Researcher: The target is a STAS domain-containing protein from Plantactinospora, and the binder is an 87-residue minibinder.

Target sequence: MVMTAGPLRVDVVERDRPSVTLRLAGDLAFDTSAQLLRAAERLLAEGYCRLRIDLAALRLCDSSGLSALIEVHHAARDAGGWMRPVGPSRPLLGLFARTGLDRVFLLDGTPVGDRATG

Starting binder sequence: SEIDEILRPFFARLVERPSSKGENGYPVLMRELEEIRDRGGFRLVRELRAREPGIEIPIEIYVSAEGDELVDPYVPKRADAEAEAAQ

Modelled complex:
């Protein structure tokens, strides 16, 4: 009935002030979300207010994980920037759409086929 | 779907809360919901689960005597998980 989350890794993989990309690998959940929040807080303090959160290697996300992404969004917006998830799995992208979080995060990579190319 | 109609308002509420200054707002909301349940005579009437590859969100639905509904995307406490594993 109840699952325990595995570990999370948070890596800074690209810096181009004020933009930065964080790559997440593993489980973003109750026991691990603080790692993301601390990394984001540090980067915001260093002047990186445009955060791309690469979710391609994420294995698990629960309600607390979504809440952590929302808090990164708030912190980035308060700093004059934004947070955008990049490369979520199809199930996770669908969850963003069904919960309305895709509009909150202004997702890139949504499979809409609209307009960035051509 | 029914799960989507449950989760959307919950996460909308999290989006509308003031910034927690870099802290996860989920534990705070969960404590507030527990207090409302304790005061309002809510009882558990249904359990659901949003489960897809890489997603695990158990959902508890409570109803008060007045018929108000409260939705709680459940995250188990560590002690509860240990007790169940020992079973």
């Amino acid at each position: 009935m109840v699952m325990t989350a595995g570990p999370l890794r948070v890596d800074v993989v690209e810096r181009d002030r004020p933009s930065v990309t964080l790559r997440l690998a593993g489980d973003l959940a109750f026991d691990t979300s603080a790692q993301l929040l601390r990394a984001a807080e540090r980067l915001l303090a260093e002047g990186y207010c445009r955060l791309r959160i690469d979710l391609a290697a994420l294995r698990l996300c629960d309600s607390s994980g979504l809440s952590a992404l929302i808090e990164v969004h708030h912190a980035a917006r308060d700093a004059g920037g934004w947070m955008r998830p990049v490369g979520p799995s199809r199930p996770l992208l669908g969850l963003f759409a069904r919960t309305g979080l895709d509009r909150v995060f202004l997702l890139d990579g949504t499979p809409v086929g609209d307009r960035a190319t051509g | 779907s029914e799960i989507d109609e449950i989760l959307r308002p919950f996460f909308a509420r999290l989006v509308e809360r003031p910034s927690s200054k870099g802290e996860n707002g989920y534990p705070v909301l969960m404590r507030e919901l527990e207090e409302i349940r304790d005061r309002g005579g809510f009882r558990l009437v249904r359990e659901l689960r949003a489960r897809e590859p890489g997603i695990e969100i158990p959902i508890e639905i409570y109803v008060s005597a007045e018929g108000d509904e409260l939705v709680d995307p459940y995250v188990p406490k560590r002690a509860d998980a240990e007790a169940e594993a020992a079973q």

Where do they meet?

Modeller: The site on the target is largely helical. It combines nonpolar Leu66, Ile70 and Leu95 with polar Ser63, Ser64 and Ser67, charged Glu71 and Arg98, and a short strand from Leu60 to Asp62. All structures and binding outcomes here are computed, so experiments might disagree. Each mutant is compared with the template, the best design so far.

Researcher: What does glycine in place of the binder's Ser19 do?

Modeller: It makes a poorer predicted binder. Ser19 lies in a loop and hydrogen-bonds to target Glu71. Glycine removes the hydroxyl and may loosen the loop, though the mutant has no reliable pose to confirm that. The template stays.

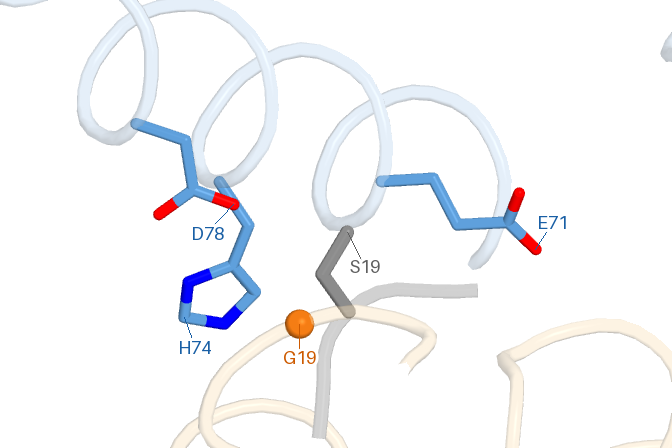
Glycine in place of Ser19, with the old side chain gray, the new residue orange, and target Glu71, His74 and Asp78 blue. These views use one predicted model apiece and draw its polar contacts as dashes; the text counts only contacts that most of the models share.

Researcher: And phenylalanine in place of Gly54?

Modeller: Predicted binding is about the same. This loop position trades a backbone hydrogen bond with target Cys61 for packing against target Arg59, Leu60 and Leu92. Other contacts come and go too, so gains and losses may cancel. The substitution is not kept.

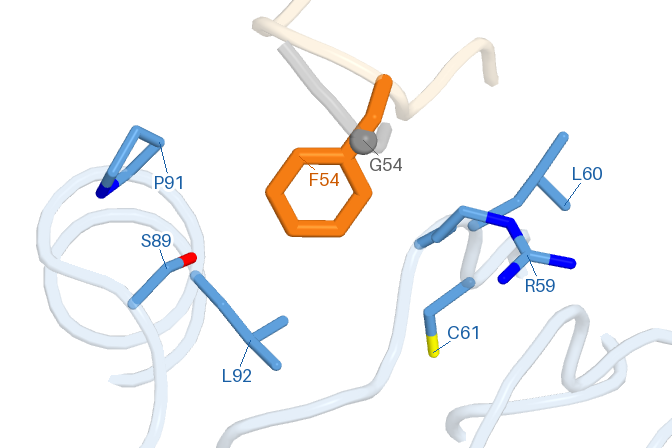
Phenylalanine in place of Gly54, beside target Arg59, Leu60, Cys61 and Leu92.

Researcher: What about glutamate in place of Asp4, alanine in place of Leu14 and valine in place of Ile57?

Modeller: That mutant is a far poorer predicted binder. In the template's first helix, Asp4 forms a salt bridge with target Arg98 and Leu14 rests on target Ile70, while Ile57, on a strand, meets target Asp62 and Leu95. Shrinking both nonpolar side chains could leave gaps, but the new pose is uncertain and no substitution can be singled out.

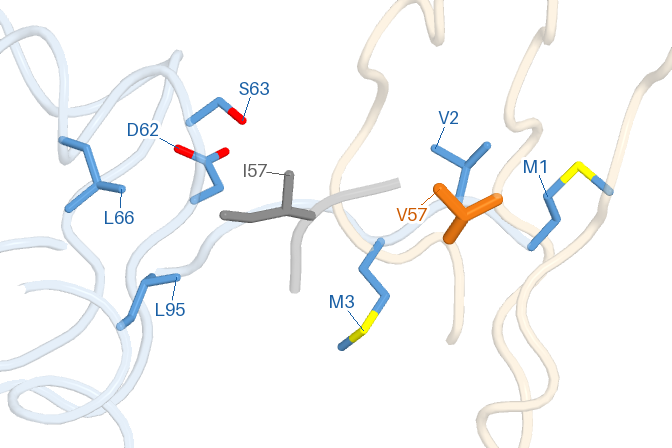
Valine in place of Ile57, overlaid on the template's pose near target Asp62 and Leu95.

Researcher: Leucine in place of Phe11, threonine in place of Leu14 and arginine in place of Gly54?

Modeller: Together they give a much poorer predicted binder, with no dependable placement. Binder Phe11 normally lies against target Ser63, Leu66 and Thr99, a helical turn from binder Leu14. The smaller replacements may cover that surface less well, and arginine may restrict the glycine loop.

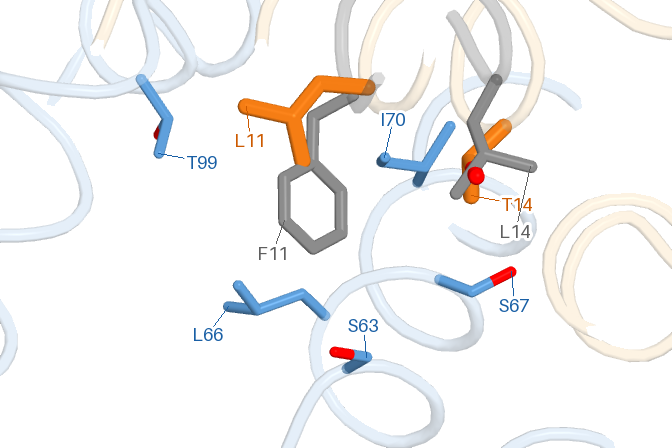
Leucine in place of Phe11 and threonine in place of Leu14, overlaid on the template's pose near target Leu66, Ile70 and Thr99.

Researcher: How does tryptophan in place of Leu14 fare alone?

Modeller: It is a poorer predicted binder. Leucine's contact with target Ile70 has no clear successor, because the mutant's pose is unresolved. The large, rigid ring may fit badly where leucine sits.

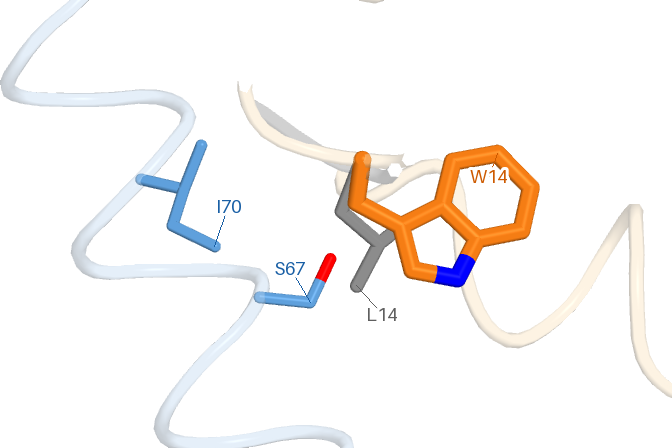
Tryptophan in place of Leu14, beside target Ser67 and Ile70.

Researcher: Take aspartate in place of Gly22, tryptophan in place of Glu56 and tyrosine in place of Ile57.

Modeller: The result is a far poorer predicted binder whose position is unclear. In the template, the Gly22 backbone hydrogen-bonds to target Glu71, Glu56 only grazes the target's strand, and Ile57 contacts target Asp62 and Leu95. Aspartate might repel the target glutamate, or the aromatic rings might crowd the interface.

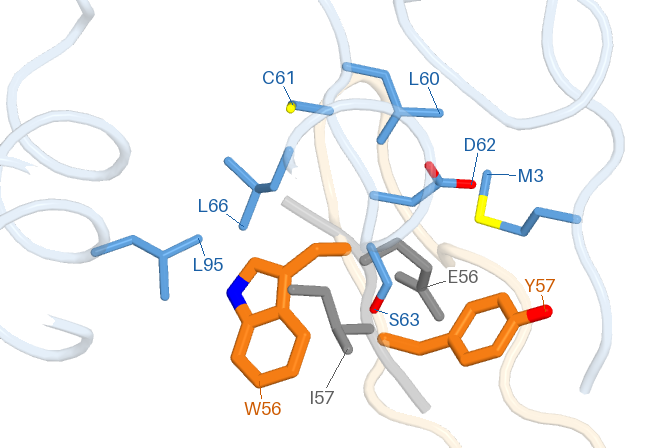
Tryptophan in place of Glu56 and tyrosine in place of Ile57, overlaid on the template's pose near target Leu60, Asp62 and Leu95.

Researcher: What happens with tyrosine in place of Arg49?

Modeller: It yields a much poorer predicted binder, without a trustworthy pose. Arg49, on the binder's first strand, merely brushes target Met1, so the contacts do not explain the loss.

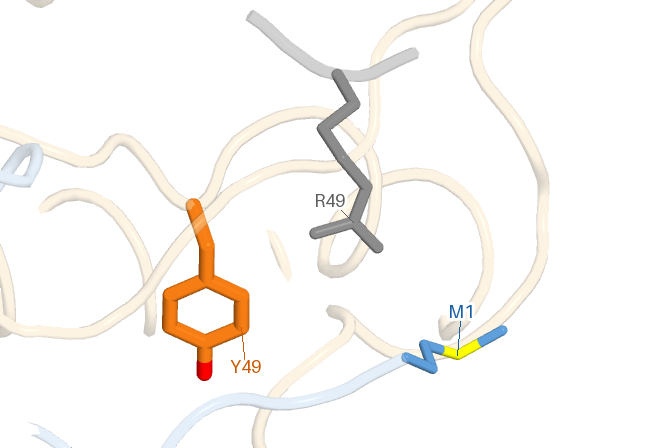
Tyrosine in place of Arg49, overlaid on the template's pose near target Met1.

Researcher: And leucine in place of Arg8, tryptophan in place of Phe11 and glutamate in place of Ser20?

Modeller: This is a far poorer predicted binder too. Binder Arg8 hydrogen-bonds to the backbone of target Arg98, and the binder's Ser20 backbone to target Glu71. Leucine's side chain cannot hydrogen-bond, tryptophan may overfill the space by target Leu66, and glutamate may bring like charges together. Without a settled pose, these remain possibilities.

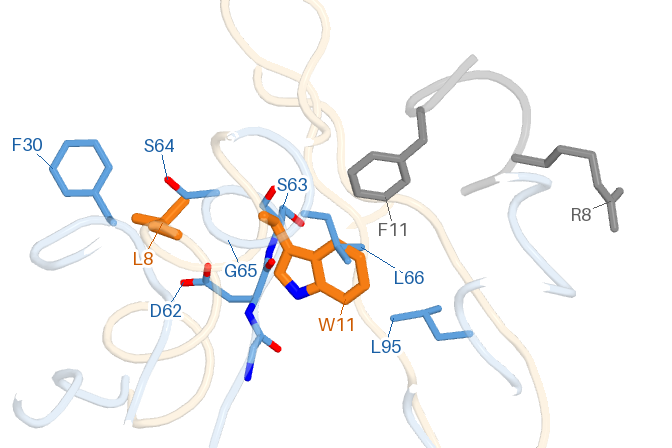
Tryptophan in place of Phe11 and leucine in place of Arg8, overlaid on the template's pose near target Ser63, Leu66 and Leu95.

Researcher: What about aspartate in place of Ile57?

Modeller: That alone makes a far poorer predicted binder, and its contacts cannot be assigned. A carboxylate is probably unwelcome where isoleucine lay between the target's acidic Asp62 and nonpolar Leu95.

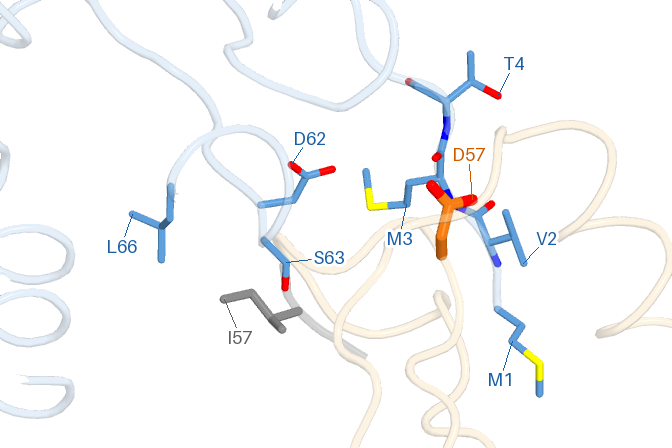
Aspartate in place of Ile57, overlaid on the template's pose near target Asp62, Ser63 and Leu66.

Researcher: Phenylalanine in place of Ser19, aspartate in place of Glu52 and threonine in place of Arg78?

Modeller: The combination is a much poorer predicted binder with an uncertain pose. Phenylalanine has no hydroxyl to offer target Glu71. Binder Glu52 touches target Pro91 and forms a salt bridge with target Arg98, which the shorter aspartate may not reach. Binder Arg78 has no persistent target contact in the template.

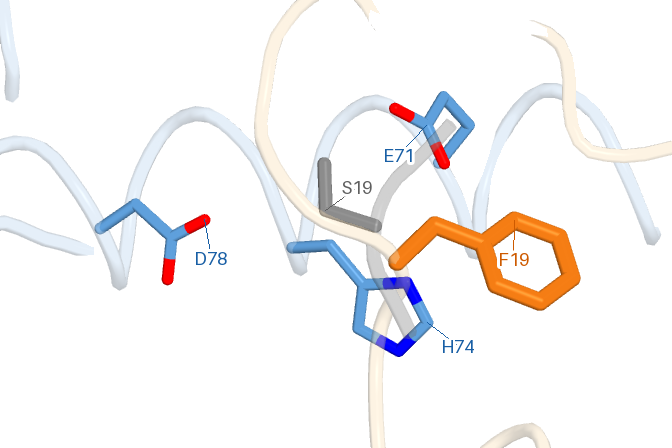
Phenylalanine in place of Ser19, overlaid on the template's pose near target Glu71, His74 and Asp78.

Researcher: Consider alanine in place of Phe11, phenylalanine in place of Gly54 and alanine in place of Pro76.

Modeller: They produce a far poorer predicted binder that cannot be placed reliably. The substitution at 54 is neutral alone, and binder Pro76 has no stable target contact. Losing the Phe11 ring against target Leu66 and Thr99 is therefore a plausible cause, though it is not isolated. The starting design is still the template.

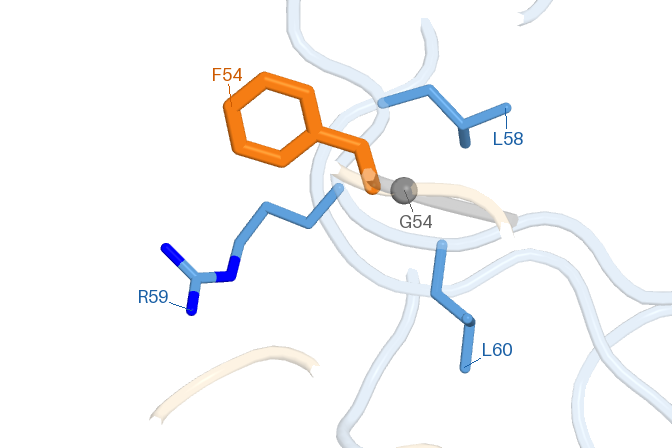
Phenylalanine in place of Gly54, beside target Leu58, Arg59 and Leu60.

Researcher: What about tyrosine in place of Phe42, methionine in place of Lys77 and arginine in place of Glu82?

Modeller: This mutant is a better predicted binder and becomes the template, with all three substitutions. None of the old residues contacts the target consistently. Met77, on the binder's third strand, now touches target Asp31, while binder Tyr42 and Arg82 remain unengaged. The added packing may help, but the credit belongs to the set.

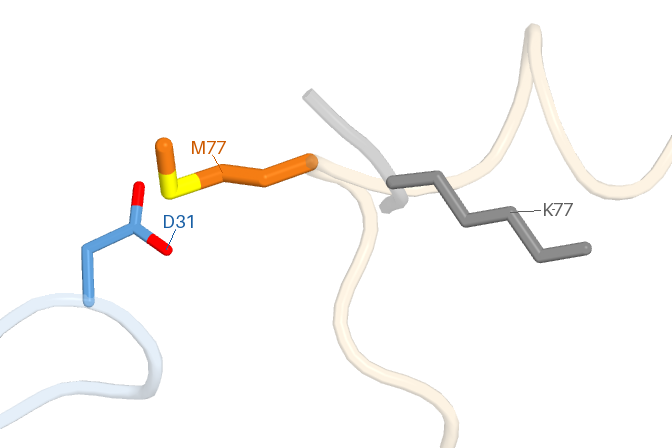
Methionine in place of Lys77 near target Asp31, with the old binder overlaid on the new pose.

Researcher: And valine in place of Pro76?

Modeller: It gives a far better predicted binder, which becomes the template. Valine nestles against target Leu60, where proline made no lasting contact, and the pose shifts. Binder Gly25 and Tyr74 gain hydrogen bonds to target Ser67 and Asp62 respectively, and binder Pro27 meets target Phe30, while binder Gly54 loses its backbone bond to target Cys61. Valine favors strands and has the backbone NH that proline lacks, so it may help this strand lie along the target's.

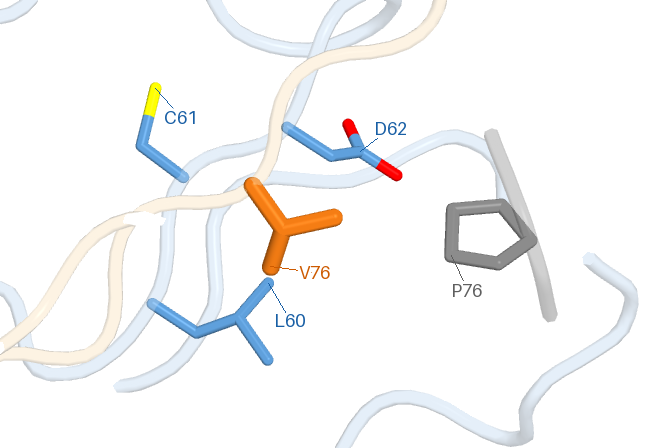
Valine in place of Pro76 near target Leu60, Cys61 and Asp62, with the old binder overlaid on the new pose.

Researcher: Glutamine in place of Asp4, leucine in place of Asn24 and leucine in place of Tyr26?

Modeller: That is a far poorer predicted binder. Gln4 still touches target Arg98 but loses the salt bridge. Loop residue Asn24 hydrogen-bonds to target Ser33, Ser64 and Ser67, whereas Leu24 finds no regular partner. Leu26 stays against target Ser63 and Ser67 but leaves Ser64. The lost polar interactions probably matter, though their shares are unknown.

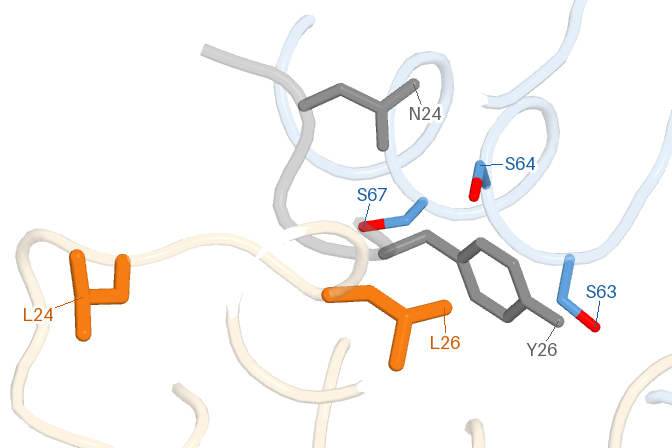
Leucine in place of both Asn24 and Tyr26 near target Ser63, Ser64 and Ser67, with the old binder overlaid on the new pose.

Researcher: What does serine in place of Tyr26 do?

Modeller: It makes a much poorer predicted binder. Tyr26, in the binder's second helix, covers target Ser63, Ser64 and Ser67, and its backbone hydrogen-bonds to Ser67. Serine keeps none of this, and binder Asn24 also loses its bonds to target Ser33 and Ser64. The ring seems both to supply packing and to support the neighboring loop.

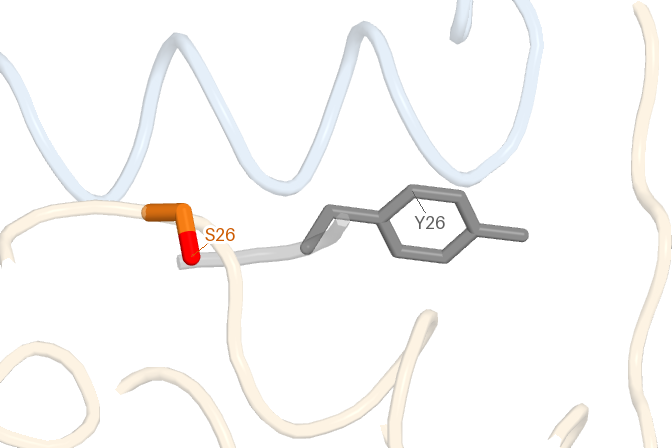
Serine in place of Tyr26, with the old binder overlaid on the new pose and no target residue close enough to draw.

Researcher: How about leucine in place of Phe11, methionine in place of Leu14 and arginine in place of Gly22?

Modeller: A far poorer predicted binder results, with no well-defined pose. The substitutions reshape the side chains facing target Leu66, Thr99 and Ile70, and replace the glycine whose backbone bonds to target Glu71. Helix packing or loop shape could suffer.

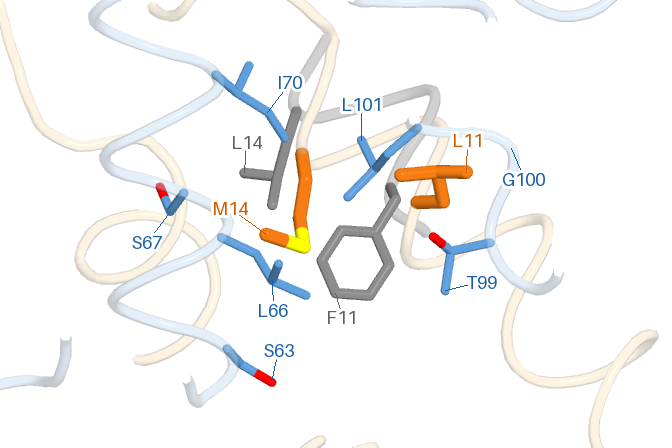
Methionine in place of Leu14 and leucine in place of Phe11, beside target Leu66, Ile70 and Thr99.

Researcher: Proline in place of Ile3, leucine in place of Val75 and arginine in place of Met77?

Modeller: This mutant is a much poorer predicted binder. In the template, Val75 and Met77 pair their backbones with target Ser63 and Cys61. Val75 also touches target Leu95, and Met77 now lies against target Leu60, Pro91 and Leu92. Arginine would put charge on that nonpolar patch, and leucine may fit less snugly than valine. Binder Ile3 hardly reaches target Arg98, but proline could disturb its helix. The new pose is too uncertain to decide.

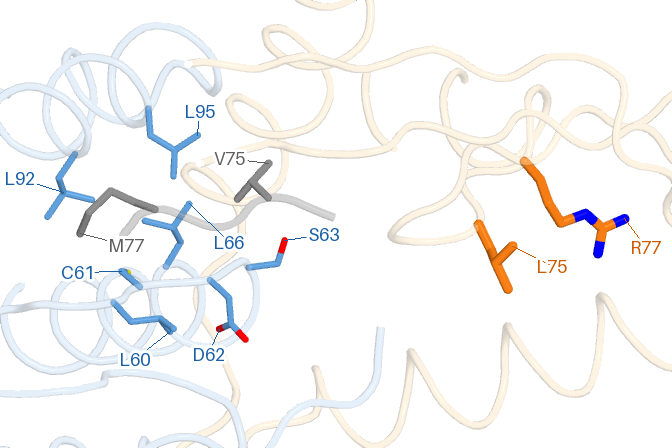
Arginine in place of Met77 and leucine in place of Val75, overlaid on the template's pose near target Leu60, Leu92 and Leu95.

Researcher: And glutamine in place of Leu14, lysine in place of Arg17 and threonine in place of Tyr74?

Modeller: They make a far poorer predicted binder, so the template is unchanged. Gln14 exchanges packing on target Ile70 for hydrogen bonds to target Ser67 and His74. Binder position 17 only skims His74 either way. Thr74 loses tyrosine's hydrogen bond and packing with target Asp62, and binder Asn24 and Gly25 lose their bonds to target Ser67. The new hydrogen bonds apparently do not repay those losses.

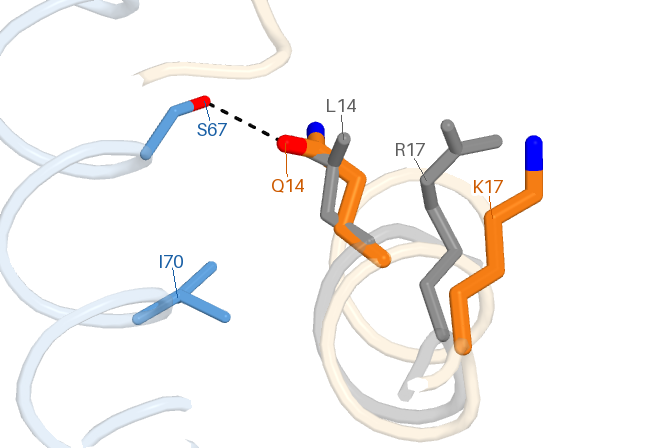
Glutamine in place of Leu14 and lysine in place of Arg17, beside target Ser67 and Ile70.

Researcher: What about aspartate in place of Pro27, phenylalanine in place of Asp72 and glutamate in place of Arg82?

Modeller: This is a better predicted binder, and all three are kept. Asp27, in the second helix, retains proline's contact with target Phe30 and adds a hydrogen bond to target Ser64. Binder positions 72 and 82 have no sustained target contact before or after. Nearby, binder Gly25 takes over from Ser20 in bonding to target Glu71, and binder Asn24 loses its bond to the side chain of target Ser64. A carboxylate suits that serine's hydroxyl, but its contribution is not isolated.

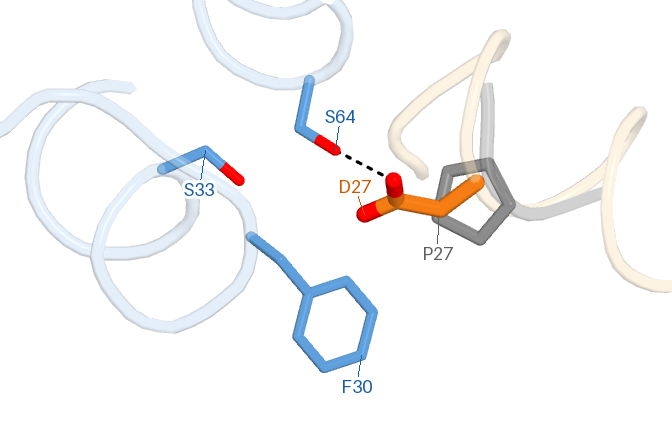
Aspartate in place of Pro27, beside target Phe30, Ser33 and Ser64.

Researcher: Which design is best overall?

Modeller: That mutant, which is a far better predicted binder than the start and has a confidently modelled interface. It carries Asp27, Tyr42, Phe72, Val76 and Met77, with position 82 back to its original glutamate.

Its sequence: SEIDEILRPFFARLVERPSSKGENGYDVLMRELEEIRDRGGYRLVRELRAREPGIEIPIEIYVSAEGDELVFPYVVMRADAEAEAAQ

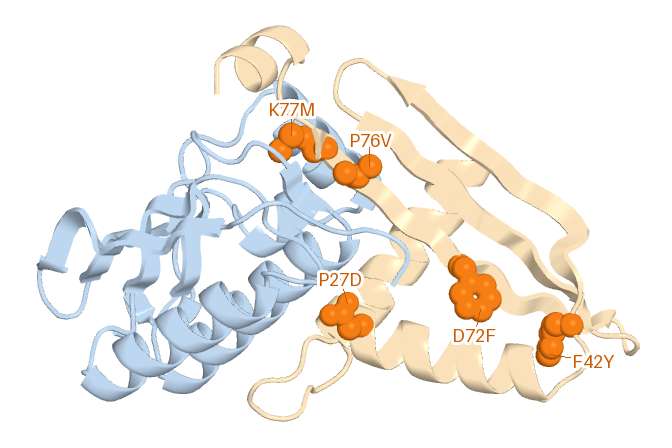
The whole final complex, with the target pale blue, the binder pale orange and side chains that differ from the start as orange spheres.

Researcher: So what does this target want from a binder?

Modeller: The predictions favor a strand that pairs its backbone with target Arg59, Cys61 and Ser63 while covering the neighboring nonpolar surface. Binder Val75, Val76, Met77 and Ala79 do that work, with valine at 76 the clearest single gain. They also favor keeping well-fitted nonpolar side chains at binder Phe11, Leu14 and Ile57, while binder Val15 and Ile55 add modelled packing on the target's helices.

Against the target's serines and Glu71, they favor hydrogen-bonding side chains at binder Ser19, Asn24 and possibly Asp27, supported by the ring of Tyr26. Acidic binder Asp4 and Glu52 complement target Arg98.

They disfavor glycine at binder position 19, tryptophan at 14, serine at 26, aspartate at 57 and, for unexplained reasons, tyrosine at 49. Replacing binder Phe11, Gly22 or Asn24, or putting arginine at 77, also looks unfavorable, though that evidence comes only from combined substitutions.